Scientist: The target is the bacterial phosphohistidine phosphatase SixA.

Target sequence: MRHAKSSWDDPRLDDFDRPLAPRGRRAAPLMGREIARRGWLPEQVMVSAARRAWQTWRLVASVLEQEETAAKPEEALYMASPETLVEALRRSGGHAQSILLVGHNPGLETFAGRLCGAGSDEDAKEALLDKFPTAAVARFEIEAGWAELDFGAGRLTHFLRPKDFS

Starting minibinder sequence: MKKIKIDEELEKKILEILEKNYEKALEEAKKNAEDDDLVEVGSWEENGKYYELFISEKGDLFLQIDGRDIVKIRLF

Here is the predicted structure of the unmutated complex.
């Protein structure tokens, strides 16, 4: 999942500390409801420590009734490369049956595009490769264990955007 | 957030790229404000490394070296 729309209103804030904008505060729970309707409840959550990413997860968690799910804000995921994202999943994924990753572009969209392997939904893949907007969710099925995760190992099943449900 | 020190040679190259492309890249970043996207200002190779410079709609600068993690930079 990409973090929801952030605010640029306070010029004194560092990029790391920018909060969600009102539009982002509406989009995150909207996408949380779409995750819930499909039963995509994450067993593990990996979220960037950037304010906008953490706030996105908190709003999604409230809708999923998962505020007690152990999610730690991770500075290593802030503006992370695709390689850093793969390595984080390999190291931390353990035996989790499902993981929600909340991150940033351009690293997240490149990671998602490179993760697409055989059997990926062609319409979802086309939409993902065109643009990965804020609050969008790319859902993959992965047969490999997390420790063996590599690019091309995911089957993209869905690409959900806030504009699809407004 | 960790601040990265930029040596004089790297700073000179960054300033050269900014002089050429800053206004166009900043205008494009403001046009894309709805999605928080960074805009590439320029890229170059030096000493066997590949550099990419990005800008946000607010004019914050970000540097990527050899496709690694993107780091916010400050010239002063």
């Amino acid at each position: 999942m990409r973090h929801a729309k952030s605010s640029w209103d306070d010029p004194r804030l560092d990029d790391f500390d920018r909060p969600l904008a009102p539009r982002g505060r509406r989009a995150a729970p909207l996408m949380g409801r779409e995750i819930a309707r499909r039963g995509w409840l994450p067993e593990q959550v990996m979220v960037s420590a950037a304010r906008r990413a953490w706030q996105t997860w908190r709003l999604v968690a409230s809708v999923l009734e998962q505020e007690e799910t152990a999610a730690k804000p991770e500075e290593a995921l802030y503006m992370a490369s695709p390689e850093t994202l793969v390595e984080a999943l390999r190291r931390s994924g353990g035996h989790a049956q499902s993981i929600l990753l909340v991150g940033h572009n351009p690293g997240l969209e490149t990671f998602a595009g490179r993760l697409c392997g055989a059997g990926s939904d062609e319409d979802a893949k086309e939409a993902l490769l065109d643009k990965f907007p804020t609050a969008a969710v790319a859902r993959f099925e992965i047969e490999a264990g997390w420790a063996e995760l590599d690019f091309g190992a995911g089957r993209l099943t869905h690409f959900l955007r806030p504009k699809d449900f407004s | 957030m960790k601040k990265i020190k930029i040596d004089e040679e790297l700073e000179k190259k960054i300033l050269e790229i900014l002089e050429k492309n800053y206004e166009k890249a900043l205008e494009e970043a403001k046009k894309n404000a709805e999605d928080d996207d960074l805009v590439e200002v320029g890229s170059w190779e030096e000493n066997g490394k590949y550099y990419e410079l990005f800008i946000s709609e607010k004019g914050d600068l970000f540097l990527q070296i050899d496709g690694r993690d993107i780091v916010k930079i400050r010239l002063f």

All structures and binding effects discussed here are predicted by computation, not measured in a laboratory.

How does the binder fare with E34D/K58I?

Colleague: It ranks better and becomes the running best. Both swaps sit in loops. The shorter Asp34 keeps the salt bridge that Glu34 makes with target Arg23. Ile58 lies against target Trp8, as Lys58 does, though it loses touch with Pro11, and binder Leu38 leaves target Met79. A hydrophobic side chain may suit the tryptophan ring, but neither swap can be credited separately.

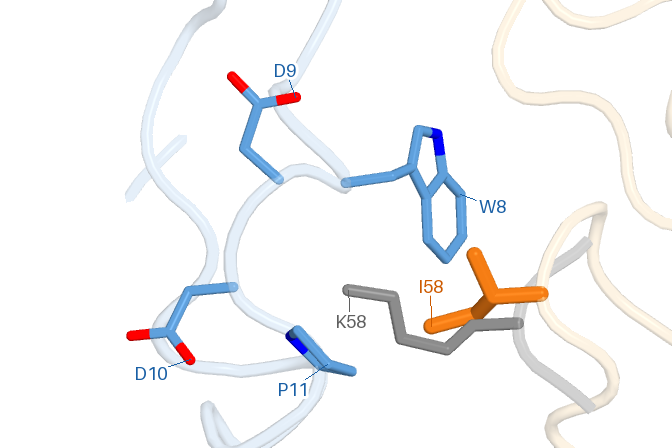
K58I beside target Trp8 and Pro11, with the old side chain gray, the new one orange and target residues blue. The close-ups each come from a single predicted structure, whose polar contacts are dashed; only those that persist from model to model count as bonds in the text.

Scientist: What about D35P, in the same loop as Asp34?

Colleague: That variant underperforms badly in silico. Binder Asp35 makes a backbone hydrogen bond to target Arg2, a salt bridge with Lys131 and contact with Pro133. Pro35 instead sits by target Lys5 and Trp8, and its neighbours change partners, with binder Asp36 trading target Lys5 for Arg18. Proline has no charge or backbone NH and restricts the chain, which probably forces the loop to rearrange.

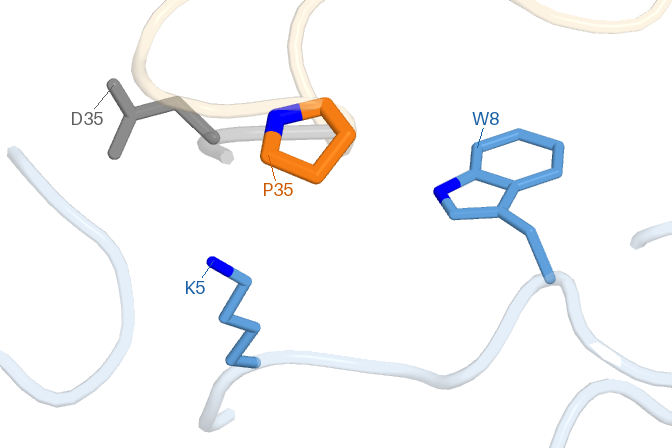
D35P with target Lys5 and Trp8, the old binder laid onto the new pose.

Scientist: And D34N?

Colleague: The modelled interface improves greatly, making this the running best, with Asn34 and Ile58 carried forward. Binder residue 34 gives up its salt bridge with target Arg23 and only grazes Lys131, but the loop around it resettles. The binder's Ala33 backbone switches from target Lys5 to Lys131, and its Asp37 gains a hydrogen bond to Asn105. Binder Asp35 leaves Lys131 and lies against Thr134, and in this model it pairs with Arg23. Removing a charge from a run of aspartates may let the others find better positions.

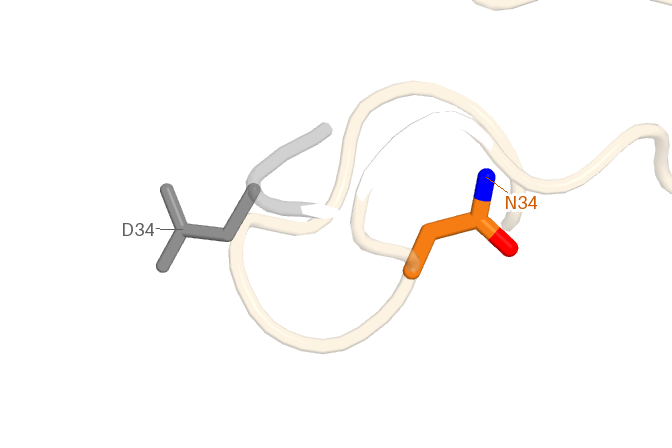
D34N, the old binder laid onto the new pose, with no target residue close enough to draw.

Scientist: How does E57R/K72T compare with that?

Colleague: It ranks far worse. Binder Glu57 hydrogen-bonds to target Trp8, while Arg57 only rests against it and brings a positive charge near Lys5. Thr72 loses the salt bridge from binder Lys72 to target Asp14 and merely brushes Tyr78. Both changes look electrostatically unfavorable, and their shares cannot be separated.

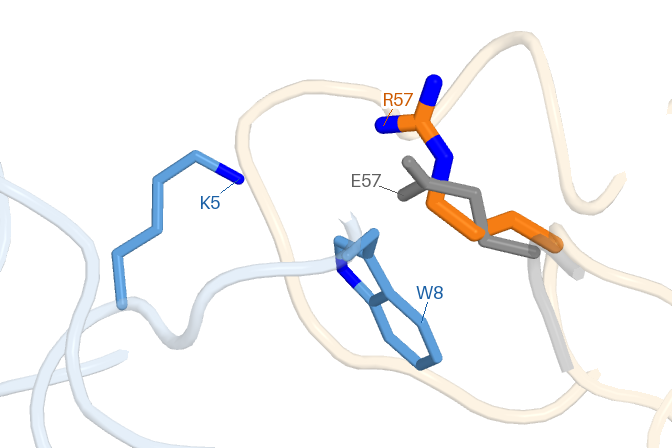
E57R beside target Lys5 and Trp8.

Scientist: What does D35P/F62V do?

Colleague: It is expected to reduce affinity sharply. The variant cannot be placed reliably, so its contacts are unknown. In the running best, binder Asp35 engages target Arg2, Arg23, Pro133 and Thr134, and Phe62, on the third strand, touches target Asp15. Proline at 35 already fares badly on the earlier design, so this says little about valine.

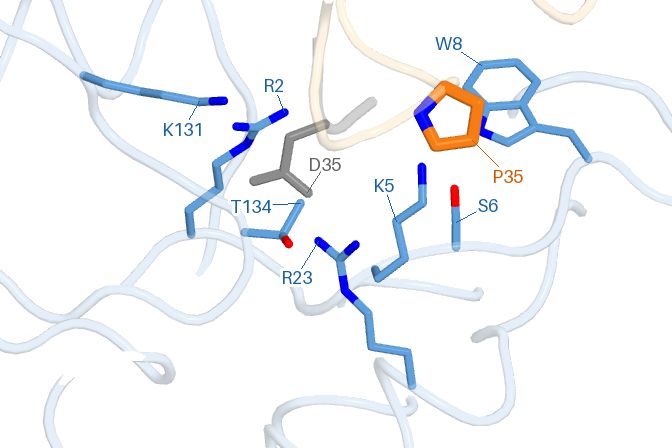
D35P with target Arg2, Arg23 and Thr134, the variant laid onto the earlier design's pose.

Scientist: What happens with D36E?

Colleague: The modelled interface deteriorates severely, leaving no dependable binding geometry. Binder Asp36 nestles among target His3, Lys5, Ser6, Trp8 and Thr134. It forms a salt bridge with Lys5 and hydrogen-bonds to Trp8 and to both the backbone and side chain of Ser6. Glutamate keeps the charge but adds a methylene, so the site seems to need aspartate's exact reach.

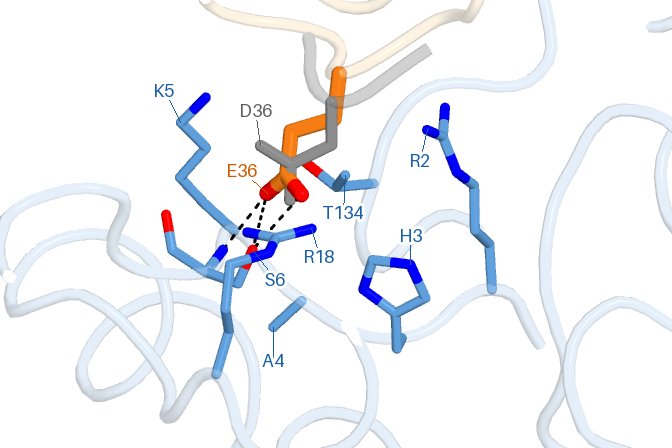
D36E among target His3, Lys5, Ser6 and Thr134.

Scientist: And D69S, in a different loop?

Colleague: That ranks far worse. Binder Asp69 touches target Ala80 and hydrogen-bonds to Ser81, including its backbone, and to Thr84. Ser69 keeps only the Ala80 contact and the Ser81 backbone bond. A small hydroxyl probably cannot span the donors that a carboxylate can. Elsewhere, binder Asp37 loses target Asn105.

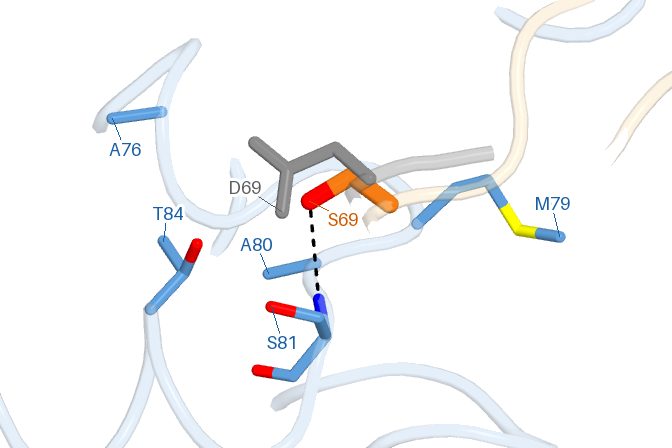
D69S beside target Ala80, Ser81 and Thr84.

Scientist: What is the outcome for D36P?

Colleague: It falls far below the running best in silico, and its placement is uncertain. Proline offers nothing to replace binder Asp36's polar bonds to target Lys5, Ser6 and Trp8, and it may distort the loop too.

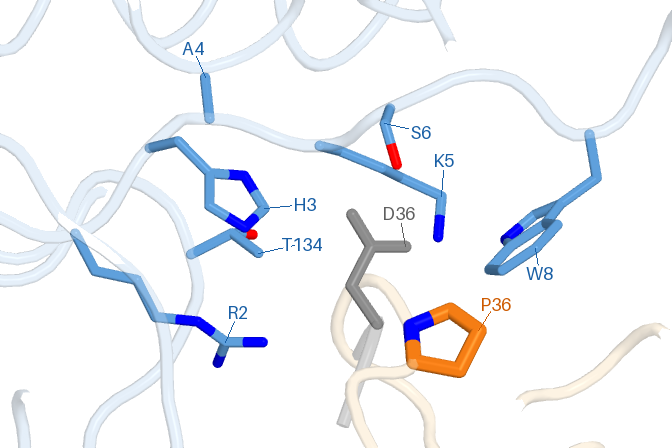
D36P among target Lys5, Ser6, Trp8 and Thr134.

Scientist: How about S56A/D69S?

Colleague: The pair ranks far worse. On the binder's second strand, Ala56 touches target Trp8 just as Ser56 does. Ser69 here bonds to target Thr84 but loses Ala80 and Ser81, again covering only part of aspartate's role. D69S is very costly alone, so the effect of alanine remains unclear.

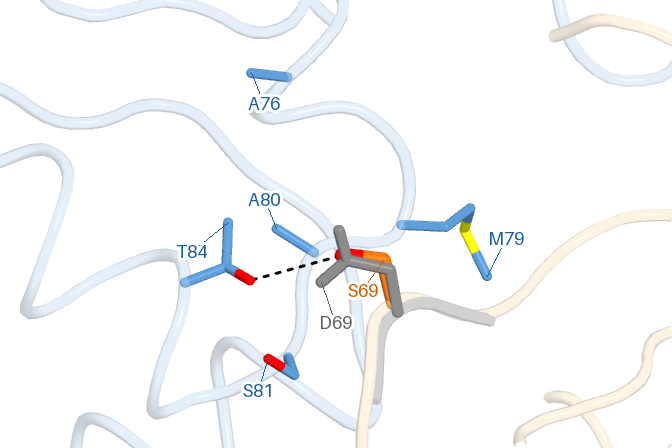
D69S with target Ala80, Ser81 and Thr84.

Scientist: What comes of D35N/D37F?

Colleague: Predicted affinity drops steeply, and no trustworthy arrangement emerges. The swaps remove the charges that pair binder Asp35 with target Arg23 and binder Asp37 with target Arg2. Phenylalanine also cannot supply Asp37's hydrogen bond to Asn105. Asp37 does sit near the like-charged target Glu109, but any relief of that repulsion appears to be outweighed.

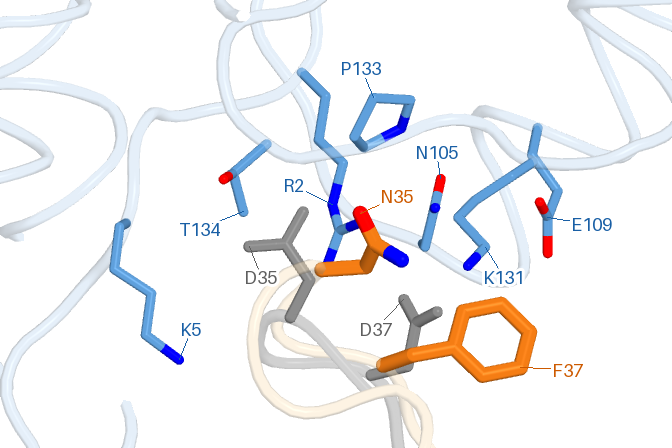
D35N/D37F near target Arg2, Asn105, Glu109 and Thr134.

Scientist: And D36Y/D69T?

Colleague: This variant underperforms heavily in silico, with too uncertain a model to read new contacts. Tyrosine is probably too bulky for binder Asp36's niche by target Lys5 and Ser6. Threonine lacks the carboxylate that links binder Asp69 to target Ser81 and Thr84. Either could be responsible.

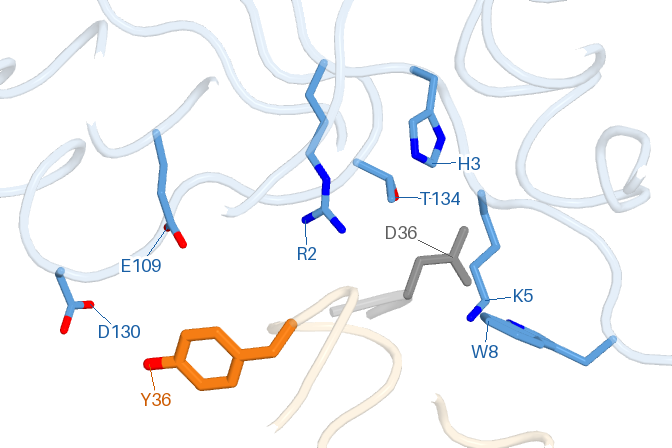
D36Y near target His3, Lys5 and Trp8, the variant laid onto the earlier design's pose.

Scientist: Where does K2R/N34H land?

Colleague: It ranks worse. Binder Lys2, in the N-terminal loop, only skims target Ala76, whereas arginine there hydrogen-bonds to the backbones of Ala76 and Tyr78. His34 makes the same glancing contact with target Lys131 as Asn34. These contacts don't explain the decline, and they show that added hydrogen bonds do not guarantee a better variant.

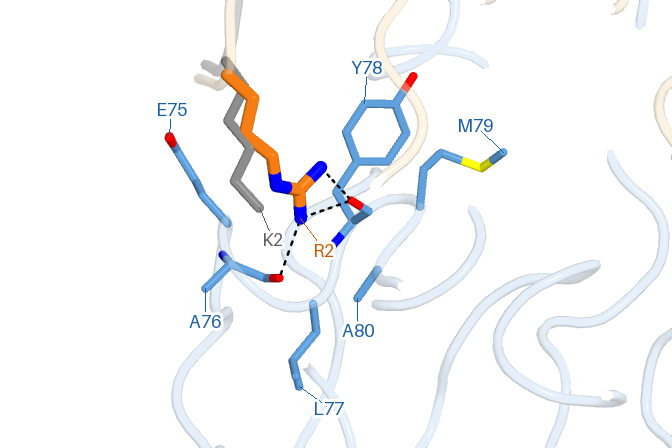
K2R beside target Ala76 and Tyr78.

Scientist: What about D35N/S56A?

Colleague: The modelled interface deteriorates markedly. Binder Asn35 still bonds to target Arg2 and the Thr134 backbone, but loses aspartate's salt bridge with Arg23 and its bond to the Thr134 side chain. Binder Asp37 loses target Asn105, while Ala56 keeps its contact with target Trp8. The missing charge at 35 is the likelier cause, although neither swap is tested alone.

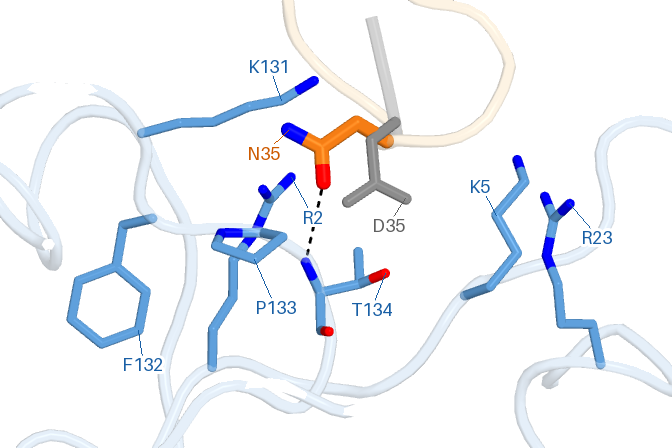
D35N among target Arg2, Arg23, Lys131 and Thr134.

Scientist: How does A33Q/I70Y do?

Colleague: It ranks about the same, so the running best stays. Binder residue 33 bonds to target Lys131 through its backbone, which glutamine does as well as alanine. Like Ile70, binder Tyr70 makes a backbone-to-backbone hydrogen bond with target Met79 and lies against Met79 and Pro106; it also reaches Ala80. Both positions seem to have room for these larger side chains, though opposing effects could cancel.

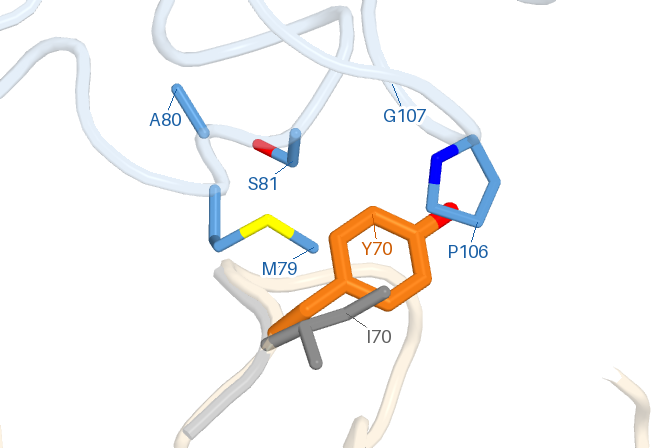
I70Y beside target Met79, Ala80 and Pro106.

Scientist: And D36Q/E57R?

Colleague: A large loss of affinity is predicted, and the binder has no reliable placement. Glutamine is longer than binder Asp36 and lacks its charge for target Lys5. Arg57 replaces the glutamate that bonds to target Trp8 and could repel Lys5 as well. The result fits the other swaps at these positions without isolating either.

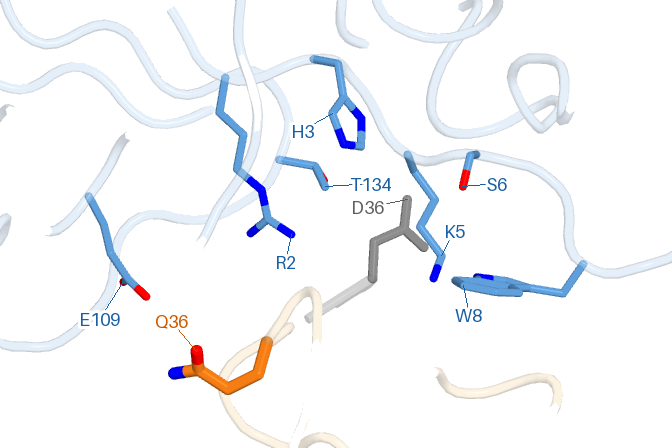
D36Q near target Lys5, Ser6 and Trp8, the variant laid onto the earlier design's pose.

Scientist: What does E57L do?

Colleague: It underperforms the running best in silico. Binder Leu57 still rests on target Trp8 but cannot make glutamate's hydrogen bond. The binder's acidic loop also shifts, with Asp35 easing off target Thr134 and Asp37 losing Asn105. Hydrophobic contact alone seems insufficient at 57.

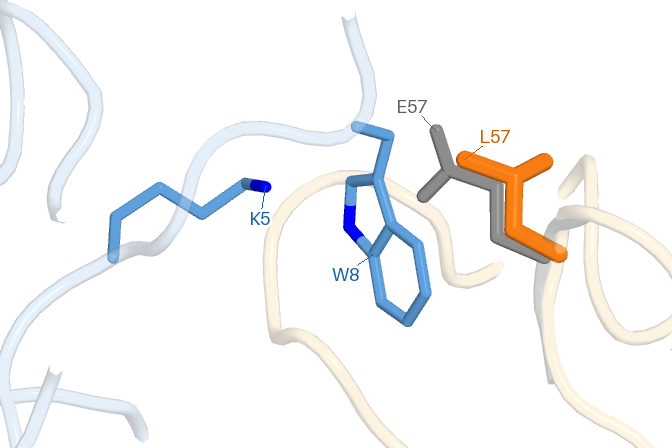
E57L beside target Lys5 and Trp8.

Scientist: How about D37N/D69S?

Colleague: It ranks far worse, and the model is too doubtful to assign contacts. Asparagine removes the charge that pairs binder Asp37 with target Arg2, and serine weakens the hold of binder residue 69 on target Ser81 and Thr84 in the earlier models. Since D69S alone does so poorly, the cost of Asn37 is unknown.

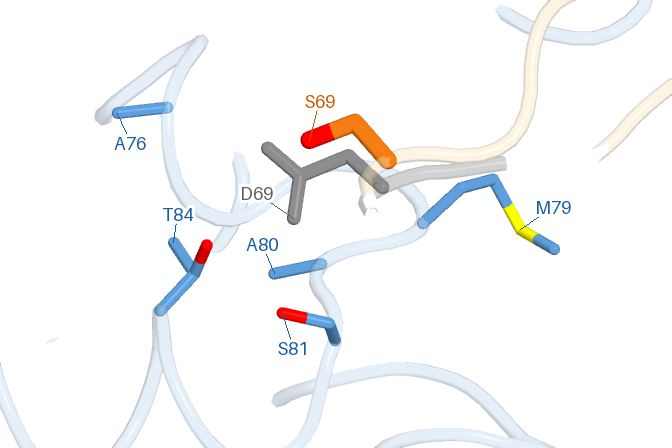
D69S near target Ser81 and Thr84, the variant laid onto the earlier design's pose.

Scientist: And I70M?

Colleague: The modelled interface deteriorates sharply. Binder Met70 keeps isoleucine's backbone bond to target Met79 and its contacts with Met79 and Pro106, so the local contacts don't explain this. Elsewhere, binder Leu38 leaves target Met79 and binder Asp37 loses Asn105. Flexible methionine may brace this region less well than branched isoleucine or a tyrosine ring, but that is a guess.

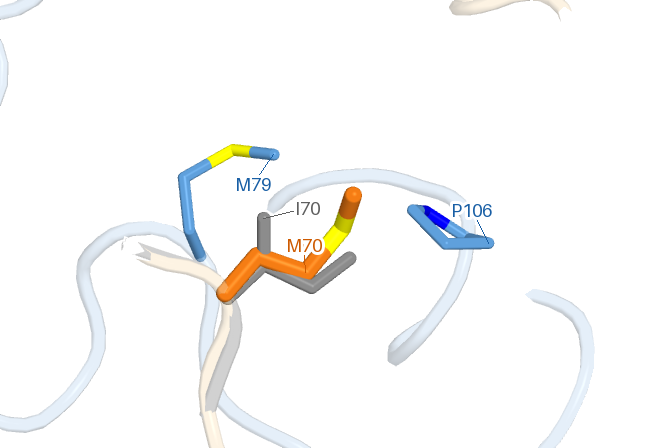
I70M beside target Met79 and Pro106.

Scientist: Which design is best overall?

Colleague: The one from the third variant, carrying E34N/K58I relative to the start. It ranks far better than the starting design, and its interface is predicted with confidence.

Final sequence: MKKIKIDEELEKKILEILEKNYEKALEEAKKNANDDDLVEVGSWEENGKYYELFISEIGDLFLQIDGRDIVKIRLF

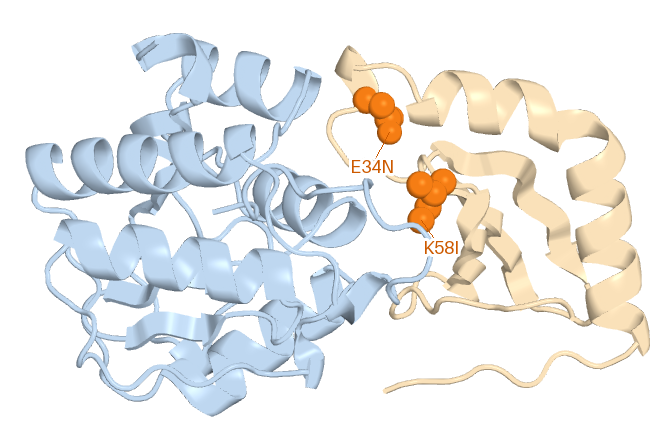
The final complex, with the target pale blue, the binder pale orange and side chains that differ from the start as orange spheres.

Scientist: So what does this target want from a binder?

Colleague: The predictions favor a precisely placed acidic loop facing the target's basic residues. Binder Asp36 fits against target Lys5, Ser6 and Trp8, and every replacement tried, even glutamate, leaves the placement uncertain. Binder Asp35 serves target Arg23 and Thr134. Binder Asp37 serves Arg2 and Asn105, though it is never changed alone. Position 34 does better with neutral asparagine than with another aspartate.

A second anchor is binder Asp69, whose carboxylate bonds to target Ser81 and Thr84. Next to it, position 70 pairs its backbone with target Met79 and favors isoleucine over methionine, with tyrosine apparently tolerated. Around target Trp8, the predictions favor a hydrogen-bonding glutamate at binder position 57 and are compatible with hydrophobic isoleucine at 58. The best design also keeps the salt bridge from binder Lys72 to target Asp14.

The predictions argue against proline at binder positions 35 and 36, extra length at 36, serine at 69 and leucine at 57. Less directly, they disfavor neutralizing Asp35 or placing a positive charge near target Lys5.